# Interface mutations in a nanobody against a DUF2513 domain-containing protein

The target was a DUF2513 domain-containing protein, or one domain of it: MVTNQDCIRDILLLIESNTTPISPVLQFDTILDNLTYDKSTIVHHINLIYQNNLVDDVNYGDDTVLEVMQLSLKGYQYLDKIRDNTKWNKIKSSTSSFLNMSLPIAIEYILGKF

The starting binder was a nanobody: EVQLVESGGGLVQPGGSLRLSCAASGFTVSSFIMHWVRQAPGKGLEWIGRINVQGNTDYAPSLKSLVTISRDNSKNTLYLQMNSLRAEDTATYYCVRIVYGGGGPSANHWGQGTTVTVSS

Structure prediction before any mutation:
Amino acid sequence: MVTNQDCIRDILLLIESNTTPISPVLQFDTILDNLTYDKSTIVHHINLIYQNNLVDDVNYGDDTVLEVMQLSLKGYQYLDKIRDNTKWNKIKSSTSSFLNMSLPIAIEYILGKF
Amino acid sequence: EVQLVESGGGLVQPGGSLRLSCAASGFTVSSFIMHWVRQAPGKGLEWIGRINVQGNTDYAPSLKSLVTISRDNSKNTLYLQMNSLRAEDTATYYCVRIVYGGGGPSANHWGQGTTVTVSS
């Protein structure tokens, strides 16, 4: 399954909007309800987010996500660079290869350049 | 079918207070991030604030001391309390359900709006 950079950003935005240090956990069913992507896409991108340390933790069940923890420091740093819609659209349109990058490469590119 | 119906608008004097309601049907209001926005006559949309799934609120800095968003989950209803109303608060007020997808948050469903007029 291909990395969808918009899906990564949408998940990070949703987690940021719905967690605090006191209430740091977001249930997977809430994530599903608030995103327009299908379940398999969401699970895939949560796995990428976790593997790249953009959230503090992910709690898994047998074959799915149960809950996601708040953004890590790295997650906030990445989101700070891409949160603004004008900058995000510019990154996507002016960097022809960005949409084809794996998540680790996209993170390195954004944090190194912006 | 998802519906949002705003009510509670009307004519109010400067310095007054008003509570707007947004009755939701077809979904559980506490499962979504809900927003209030307004549009003054001849102006663009202005964001007022939001309430997230956990009940935490966030407001436009200029309105922070004047508004409060709350909800009553037993009535599936969102509220906007407005205090110290001014002529510049004259607008149509909408509640909005936001979802994330396709490159960011978007207004998925809007209410019909309720009009507040602040005039002496």

The site comprised helical target residues, including Arg9, Asp10, Ser17, Asn18, Asp33 and Asn34, and a loop carrying Leu35, Thr36 and Tyr37. Among the binder's complementarity-determining regions (CDRs), CDR1 met target Asp33 and Asn34, CDR2 lay around target Asn18, and CDR3 followed the loop and reached target Asp10. Numbering is sequential along each chain and follows no antibody scheme.

All structures and binding outcomes were computed, and none was measured. Each mutant was compared with the baseline, the best design up to that point.

## Tyr100Leu and Gly101Ile

Against the baseline, Tyr100Leu with Gly101Ile was predicted to make a far poorer binder. In CDR3, Tyr100 had contacted target Asp10, Leu13, Leu14 and Leu35 and hydrogen-bonded to Ser17, while the Gly101 backbone bonded to target Asp10. The mutant could not be placed reliably, and neither mutation could be blamed alone.

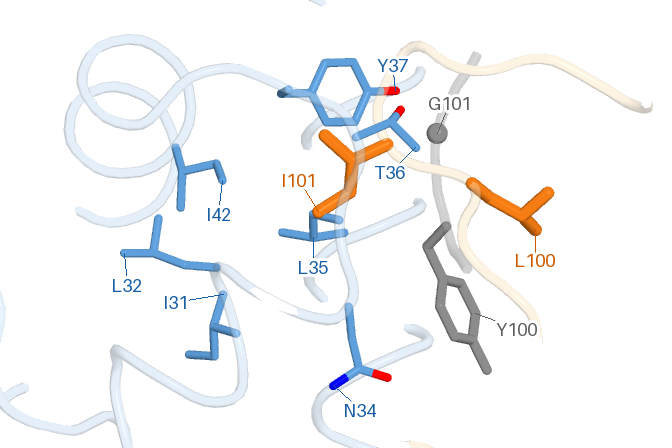
Tyr100Leu and Gly101Ile overlaid on the baseline pose near target Asn34 to Tyr37, with old side chains gray, new ones orange and target residues blue. These views use one predicted model apiece and draw its polar contacts as dashes; the discussion ignores those that don't recur across predictions.

## Asn52Arg and Gly101Glu

The Asn52Arg, Gly101Glu mutant was expected to be less able to bind. Asn52 in CDR2 had bonded to the backbone of target Ser17. The mutant's position was uncertain, but a glutamate at binder position 101 may have been repelled by target Asp10.

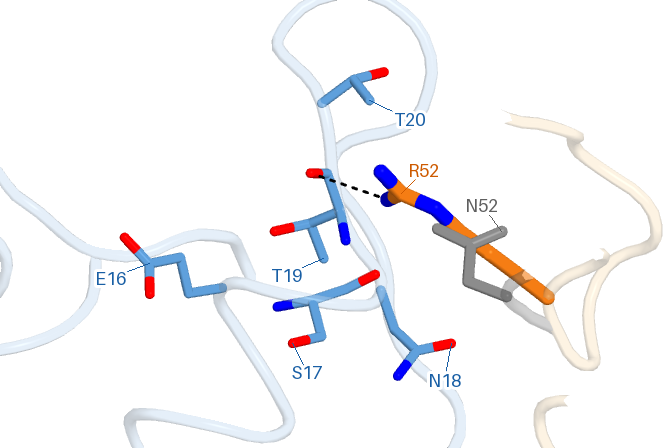
Asn52Arg beside target Ser17 and Asn18.

## Tyr100Phe and Gly104Glu

With Tyr100Phe and Gly104Glu, modelled engagement faded. Phenylalanine lacked a hydroxyl to offer target Ser17, and glutamate added negative charge where the Gly104 backbone had bonded to target Asp10. Either could have mattered, though no dependable complex emerged.

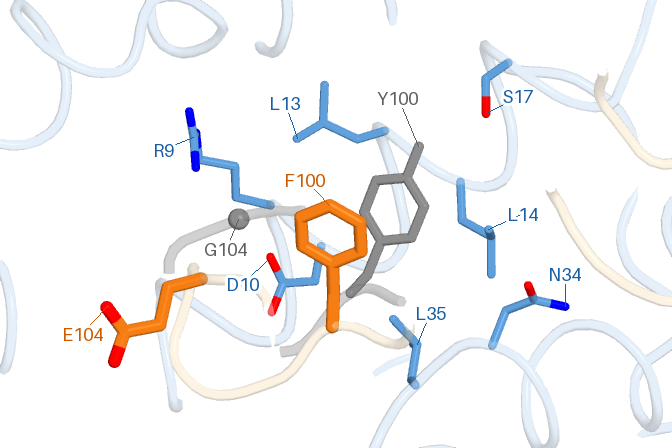
Tyr100Phe and Gly104Glu near target Asp10, Leu14 and Ser17.

## Phe32Tyr and Gln54Asn

The computed effect of Phe32Tyr with Gln54Asn was favorable, and both entered the baseline. In CDR1, Tyr32 rested on target Asp33 as phenylalanine had. In CDR2, the shorter Asn54 gave up a bond to target Val25 but added packing and a backbone hydrogen bond with target Asn18. This closer fit may have outweighed packing lost by binder Ile33, Val53 and Tyr100, although neither mutation was tested separately.

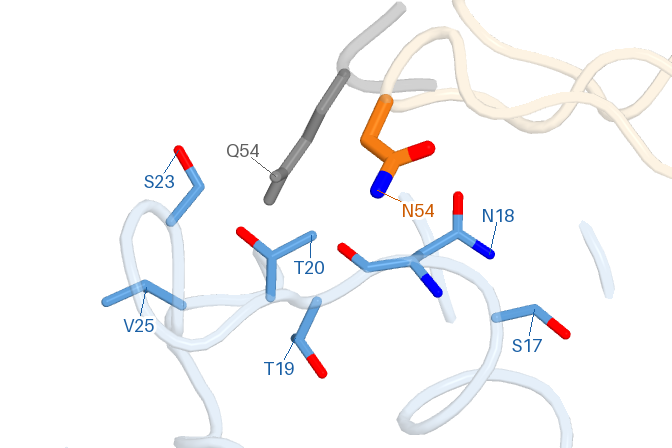
Gln54Asn near target Asn18 and Val25.

## Gly103Arg and Ser106Leu

Introducing Gly103Arg and Ser106Leu was predicted to give the target a much looser partner. In CDR3, the Gly103 backbone had bonded to target Asp10, and Ser106 had grazed target Thr36. The mutant had no clear placement, perhaps because the larger side chains crowded the interface.

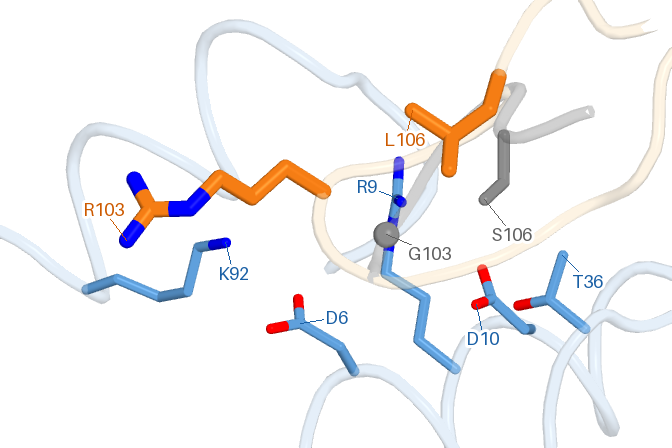
Gly103Arg and Ser106Leu near target Arg9, Asp10 and Thr36.

## Tyr100Val and Ala107Gly

Tyr100Val with Ala107Gly was predicted to leave binding about unchanged, and the pair was not kept. Val100 preserved the backbone bonds to target Asn34 and Thr36 and gained packing against Asp10 and Leu35. Binder position 107 lost its faint contact with target Thr36, so a gain and a loss may have cancelled.

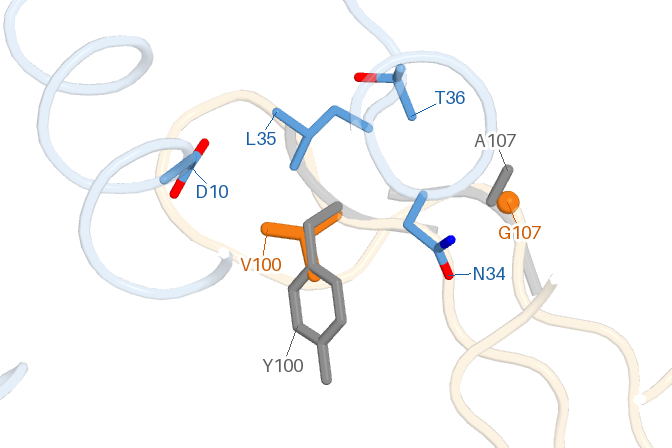
Tyr100Val and Ala107Gly near target Asp10, Leu35 and Thr36.

## Arg50Asn

The Arg50Asn mutant was computed to bind less well. Arg50 in CDR2 had only brushed target Ser17, and asparagine made no lasting contact. So small a difference did not explain the result.

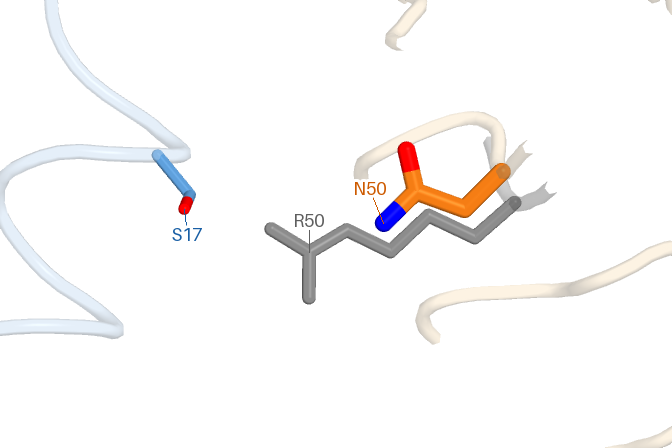
Arg50Asn beside target Ser17.

## Gly103Lys

Predicted engagement weakened with Gly103Lys. The backbone bond to target Asp10 disappeared, lysine found no stable partner, and the binder adopted a different pose. A positive charge near that aspartate apparently could not substitute for glycine.

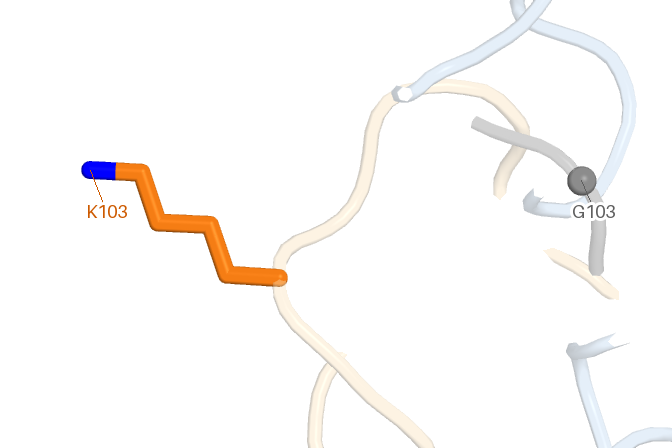
Gly103Lys with the earlier binder overlaid on the new pose, and no target residue near enough to draw.

## Val99Tyr

The modelled effect of Val99Tyr was strongly unfavorable. Val99 in CDR3 had nestled against target Asn34, Leu35 and Thr36. No convincing arrangement was found for the mutant, suggesting that an aromatic ring was too large there.

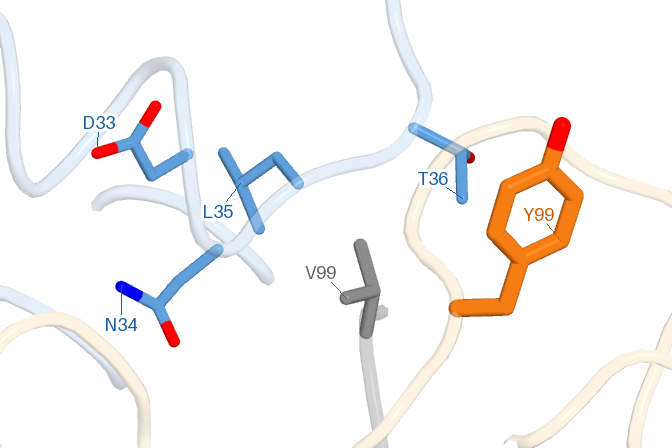
Val99Tyr overlaid on the baseline pose near target Asn34, Leu35 and Thr36.

## Asn52Tyr and Tyr100Phe

With Asn52Tyr and Tyr100Phe, the nanobody was expected to be a far looser partner. Asn52 had lain against target Ser17, and the Tyr100 backbone had paired with target Asn34 and Thr36. The new contacts were unresolved, leaving both added bulk in CDR2 and the lost CDR3 hydroxyl as possible causes.

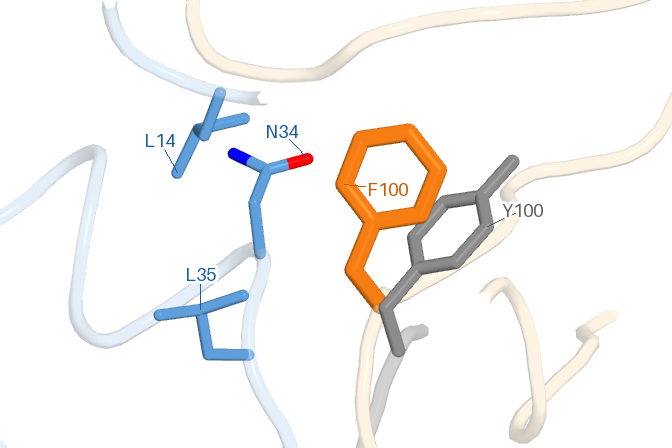
Tyr100Phe near target Leu14, Asn34 and Leu35.

## Ser31Asp and Gly101Ala

Ser31Asp with Gly101Ala was predicted to yield a much poorer binder. Ser31 in CDR1 had bonded through its backbone to target Asn34, while Gly101 skimmed target Asp10, Thr36 and Tyr37. Without a trustworthy pose, repulsion from target Asp33 and crowding in CDR3 remained conjectures.

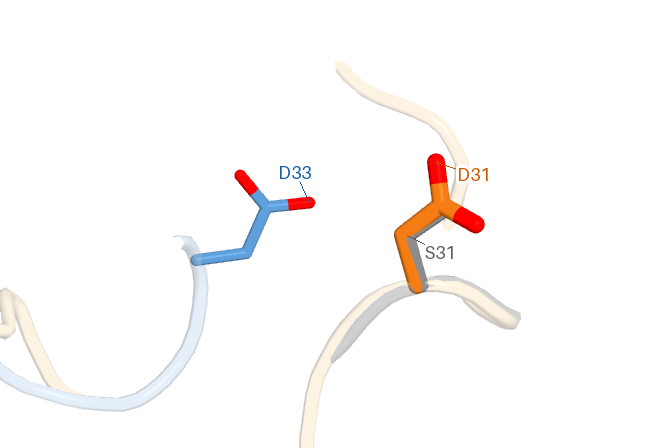
Ser31Asp overlaid on the baseline pose beside target Asp33.

## Ser106Ala and Ala107Ser

The Ser106Ala, Ala107Ser mutant was computed to be better able to bind and became the baseline. Both CDR3 positions had lightly touched target Thr36. Ala106 now packed against it, while Ser107 remained marginal. Alanine plausibly suited the threonine's methyl group, but the gain belonged to the pair.

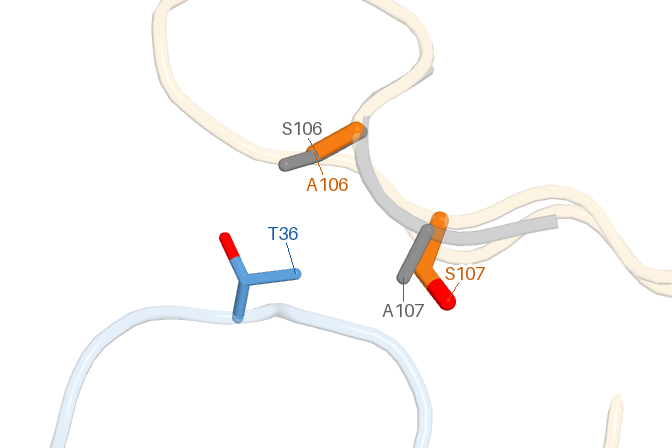
Ser106Ala and Ala107Ser beside target Thr36.

## Tyr100Val

Modelled engagement intensified with Tyr100Val, which was carried forward. The baseline tyrosine had made only backbone bonds, to target Asn34 and Thr36. Valine kept these and fitted its compact, branched side chain against target Asp10 and Leu35. Ala107Gly may have masked this benefit earlier, although the baseline had also changed.

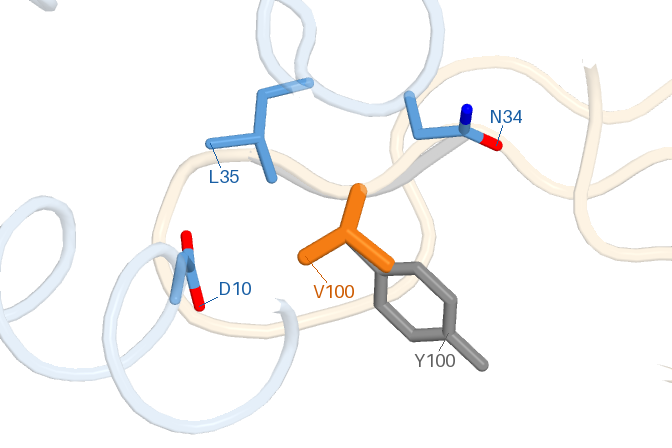
Tyr100Val near target Asp10, Asn34 and Leu35.

## Asn54Pro

The predicted effect of Asn54Pro was highly unfavorable. Asn54 had held target Asn18 through both backbone and side chain. Proline donates no hydrogen bonds and restricts the backbone, which may explain why no well-defined complex resulted.

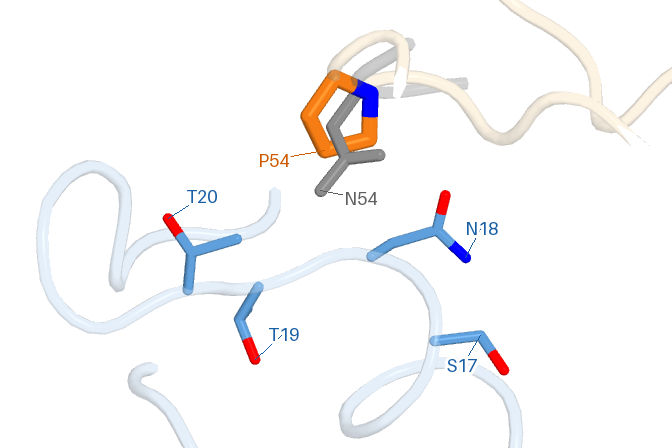
Asn54Pro near target Ser17 to Thr20.

## Gly101Thr and Gly102Glu

Introducing Gly101Thr and Gly102Glu was expected to loosen binding greatly. Gly101 had lain close to target Asp10 and Tyr37, and the Gly102 backbone had bonded to both. The mutant's pose was doubtful, but bulk or negative charge could have disrupted this close approach.

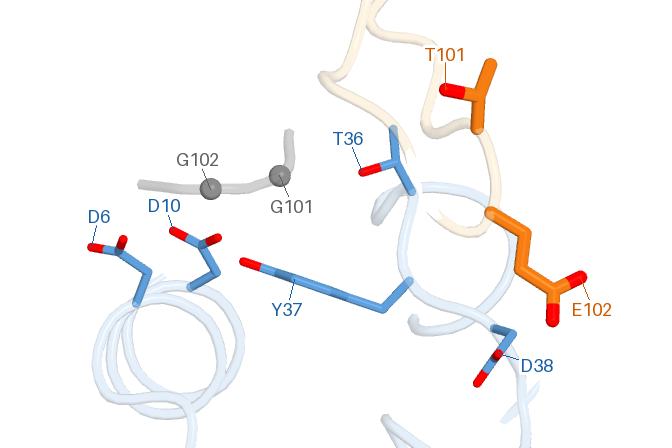
Gly101Thr and Gly102Glu overlaid on the baseline pose near target Asp6, Asp10 and Tyr37.

## Gly103Thr

Gly103Thr was predicted to leave a far poorer binder. Gly103 had supplied a backbone bond to target Asp10, and the mutant could not be positioned with confidence. Since lysine had also fared poorly, the position probably depended on glycine's small size or flexibility.

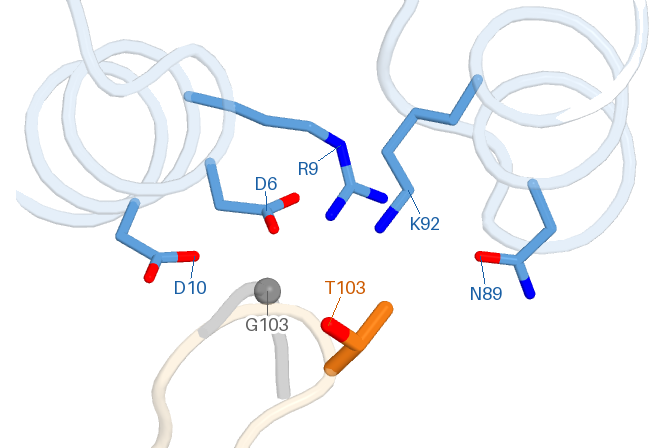
Gly103Thr overlaid on the baseline pose near target Asp6, Arg9 and Asp10.

## Tyr32Trp

The Tyr32Trp mutant was computed to be much less able to bind. Phenylalanine and tyrosine had both fitted against target Asp33. Tryptophan gave no reliable pose, possibly because its fused rings exceeded the available space.

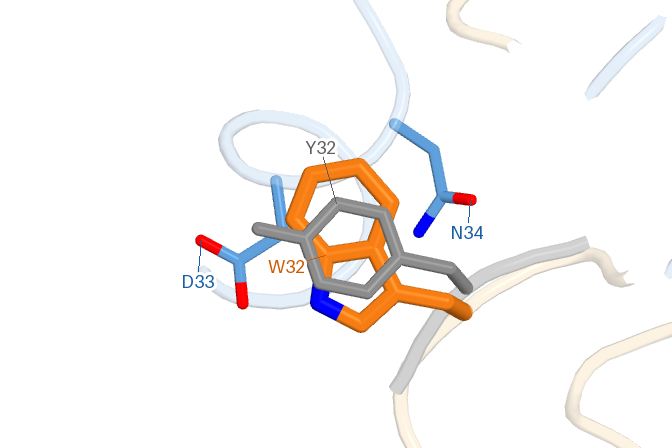
Tyr32Trp beside target Asp33 and Asn34.

## Tyr32Arg and Gly102Ala

With Tyr32Arg and Gly102Ala, predicted engagement fell sharply. The pair removed the ring resting on target Asp33 and added a methyl group where the binder backbone met target Asp10 and Tyr37. No credible structure was obtained, and either change could have been responsible.

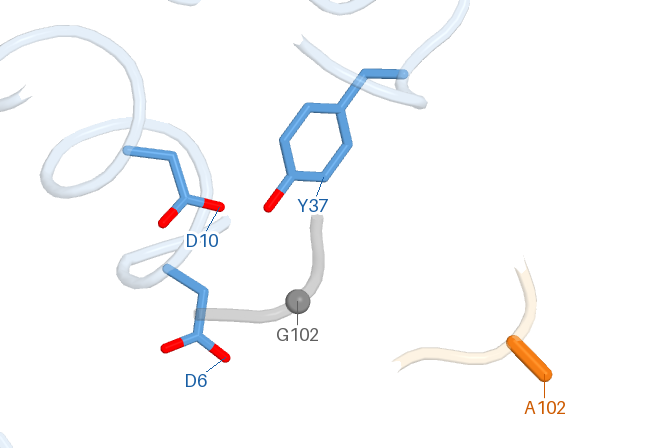
Gly102Ala overlaid on the baseline pose near target Asp6, Asp10 and Tyr37.

## Ser31Lys

The computed effect of Ser31Lys was roughly neutral, and serine was retained. The bond to target Asn34 persisted, presumably because it came from the binder's backbone. Lysine gained no salt bridge to nearby target Asp33.

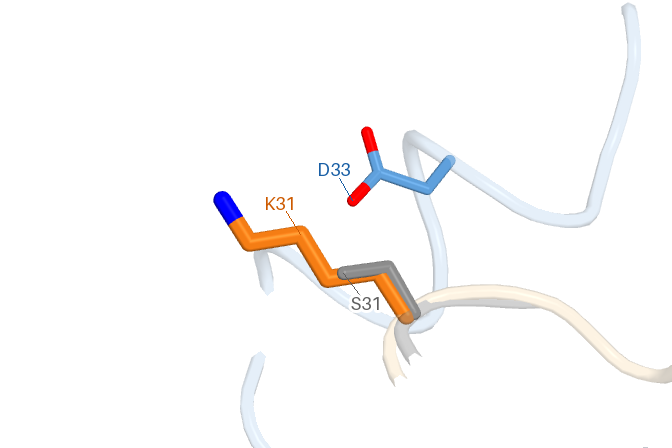
Ser31Lys beside target Asp33.

## The resulting design and the target's preferences

The best design carried Phe32Tyr, Gln54Asn, Tyr100Val, Ser106Ala and Ala107Ser: EVQLVESGGGLVQPGGSLRLSCAASGFTVSSYIMHWVRQAPGKGLEWIGRINVNGNTDYAPSLKSLVTISRDNSKNTLYLQMNSLRAEDTATYYCVRIVVGGGGPASNHWGQGTTVTVSS

It was predicted to bind far better than the starting nanobody, through a confidently modelled interface.

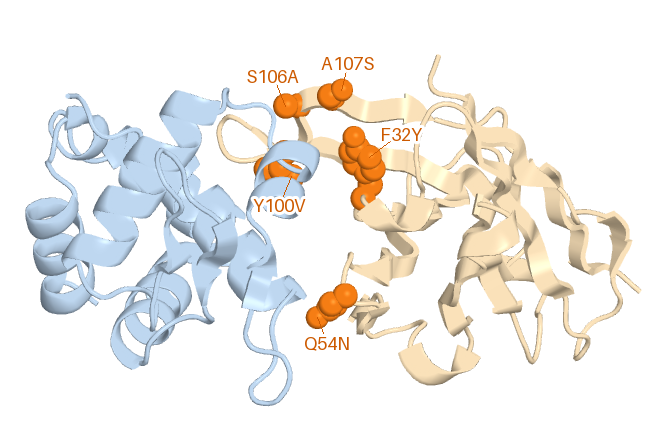
The final complex, with the target pale blue, the binder pale orange and mutated side chains as orange spheres.

The predictions favored a CDR3 that brought its backbone close to the target. Compact nonpolar side chains at binder Val99, Val100 and Ala106 covered target Asn34 to Thr36, with Val100 also pairing backbone to backbone. Binder Gly102 and Gly103 hydrogen-bonded to target Asp10. Elsewhere, the favored binder set a single aromatic ring at position 32 against target Asp33, and short amides at 52 and 54 against target Ser17 and Asn18. It kept Arg50, for reasons the contacts did not reveal, and tolerated lysine at 31.

The predictions disfavored tyrosine at binder position 99, tryptophan at 32 and proline at 54. They also argued for preserving the glycines from 101 to 104: every mutant that altered one fared worse, although only Gly103 was tested alone.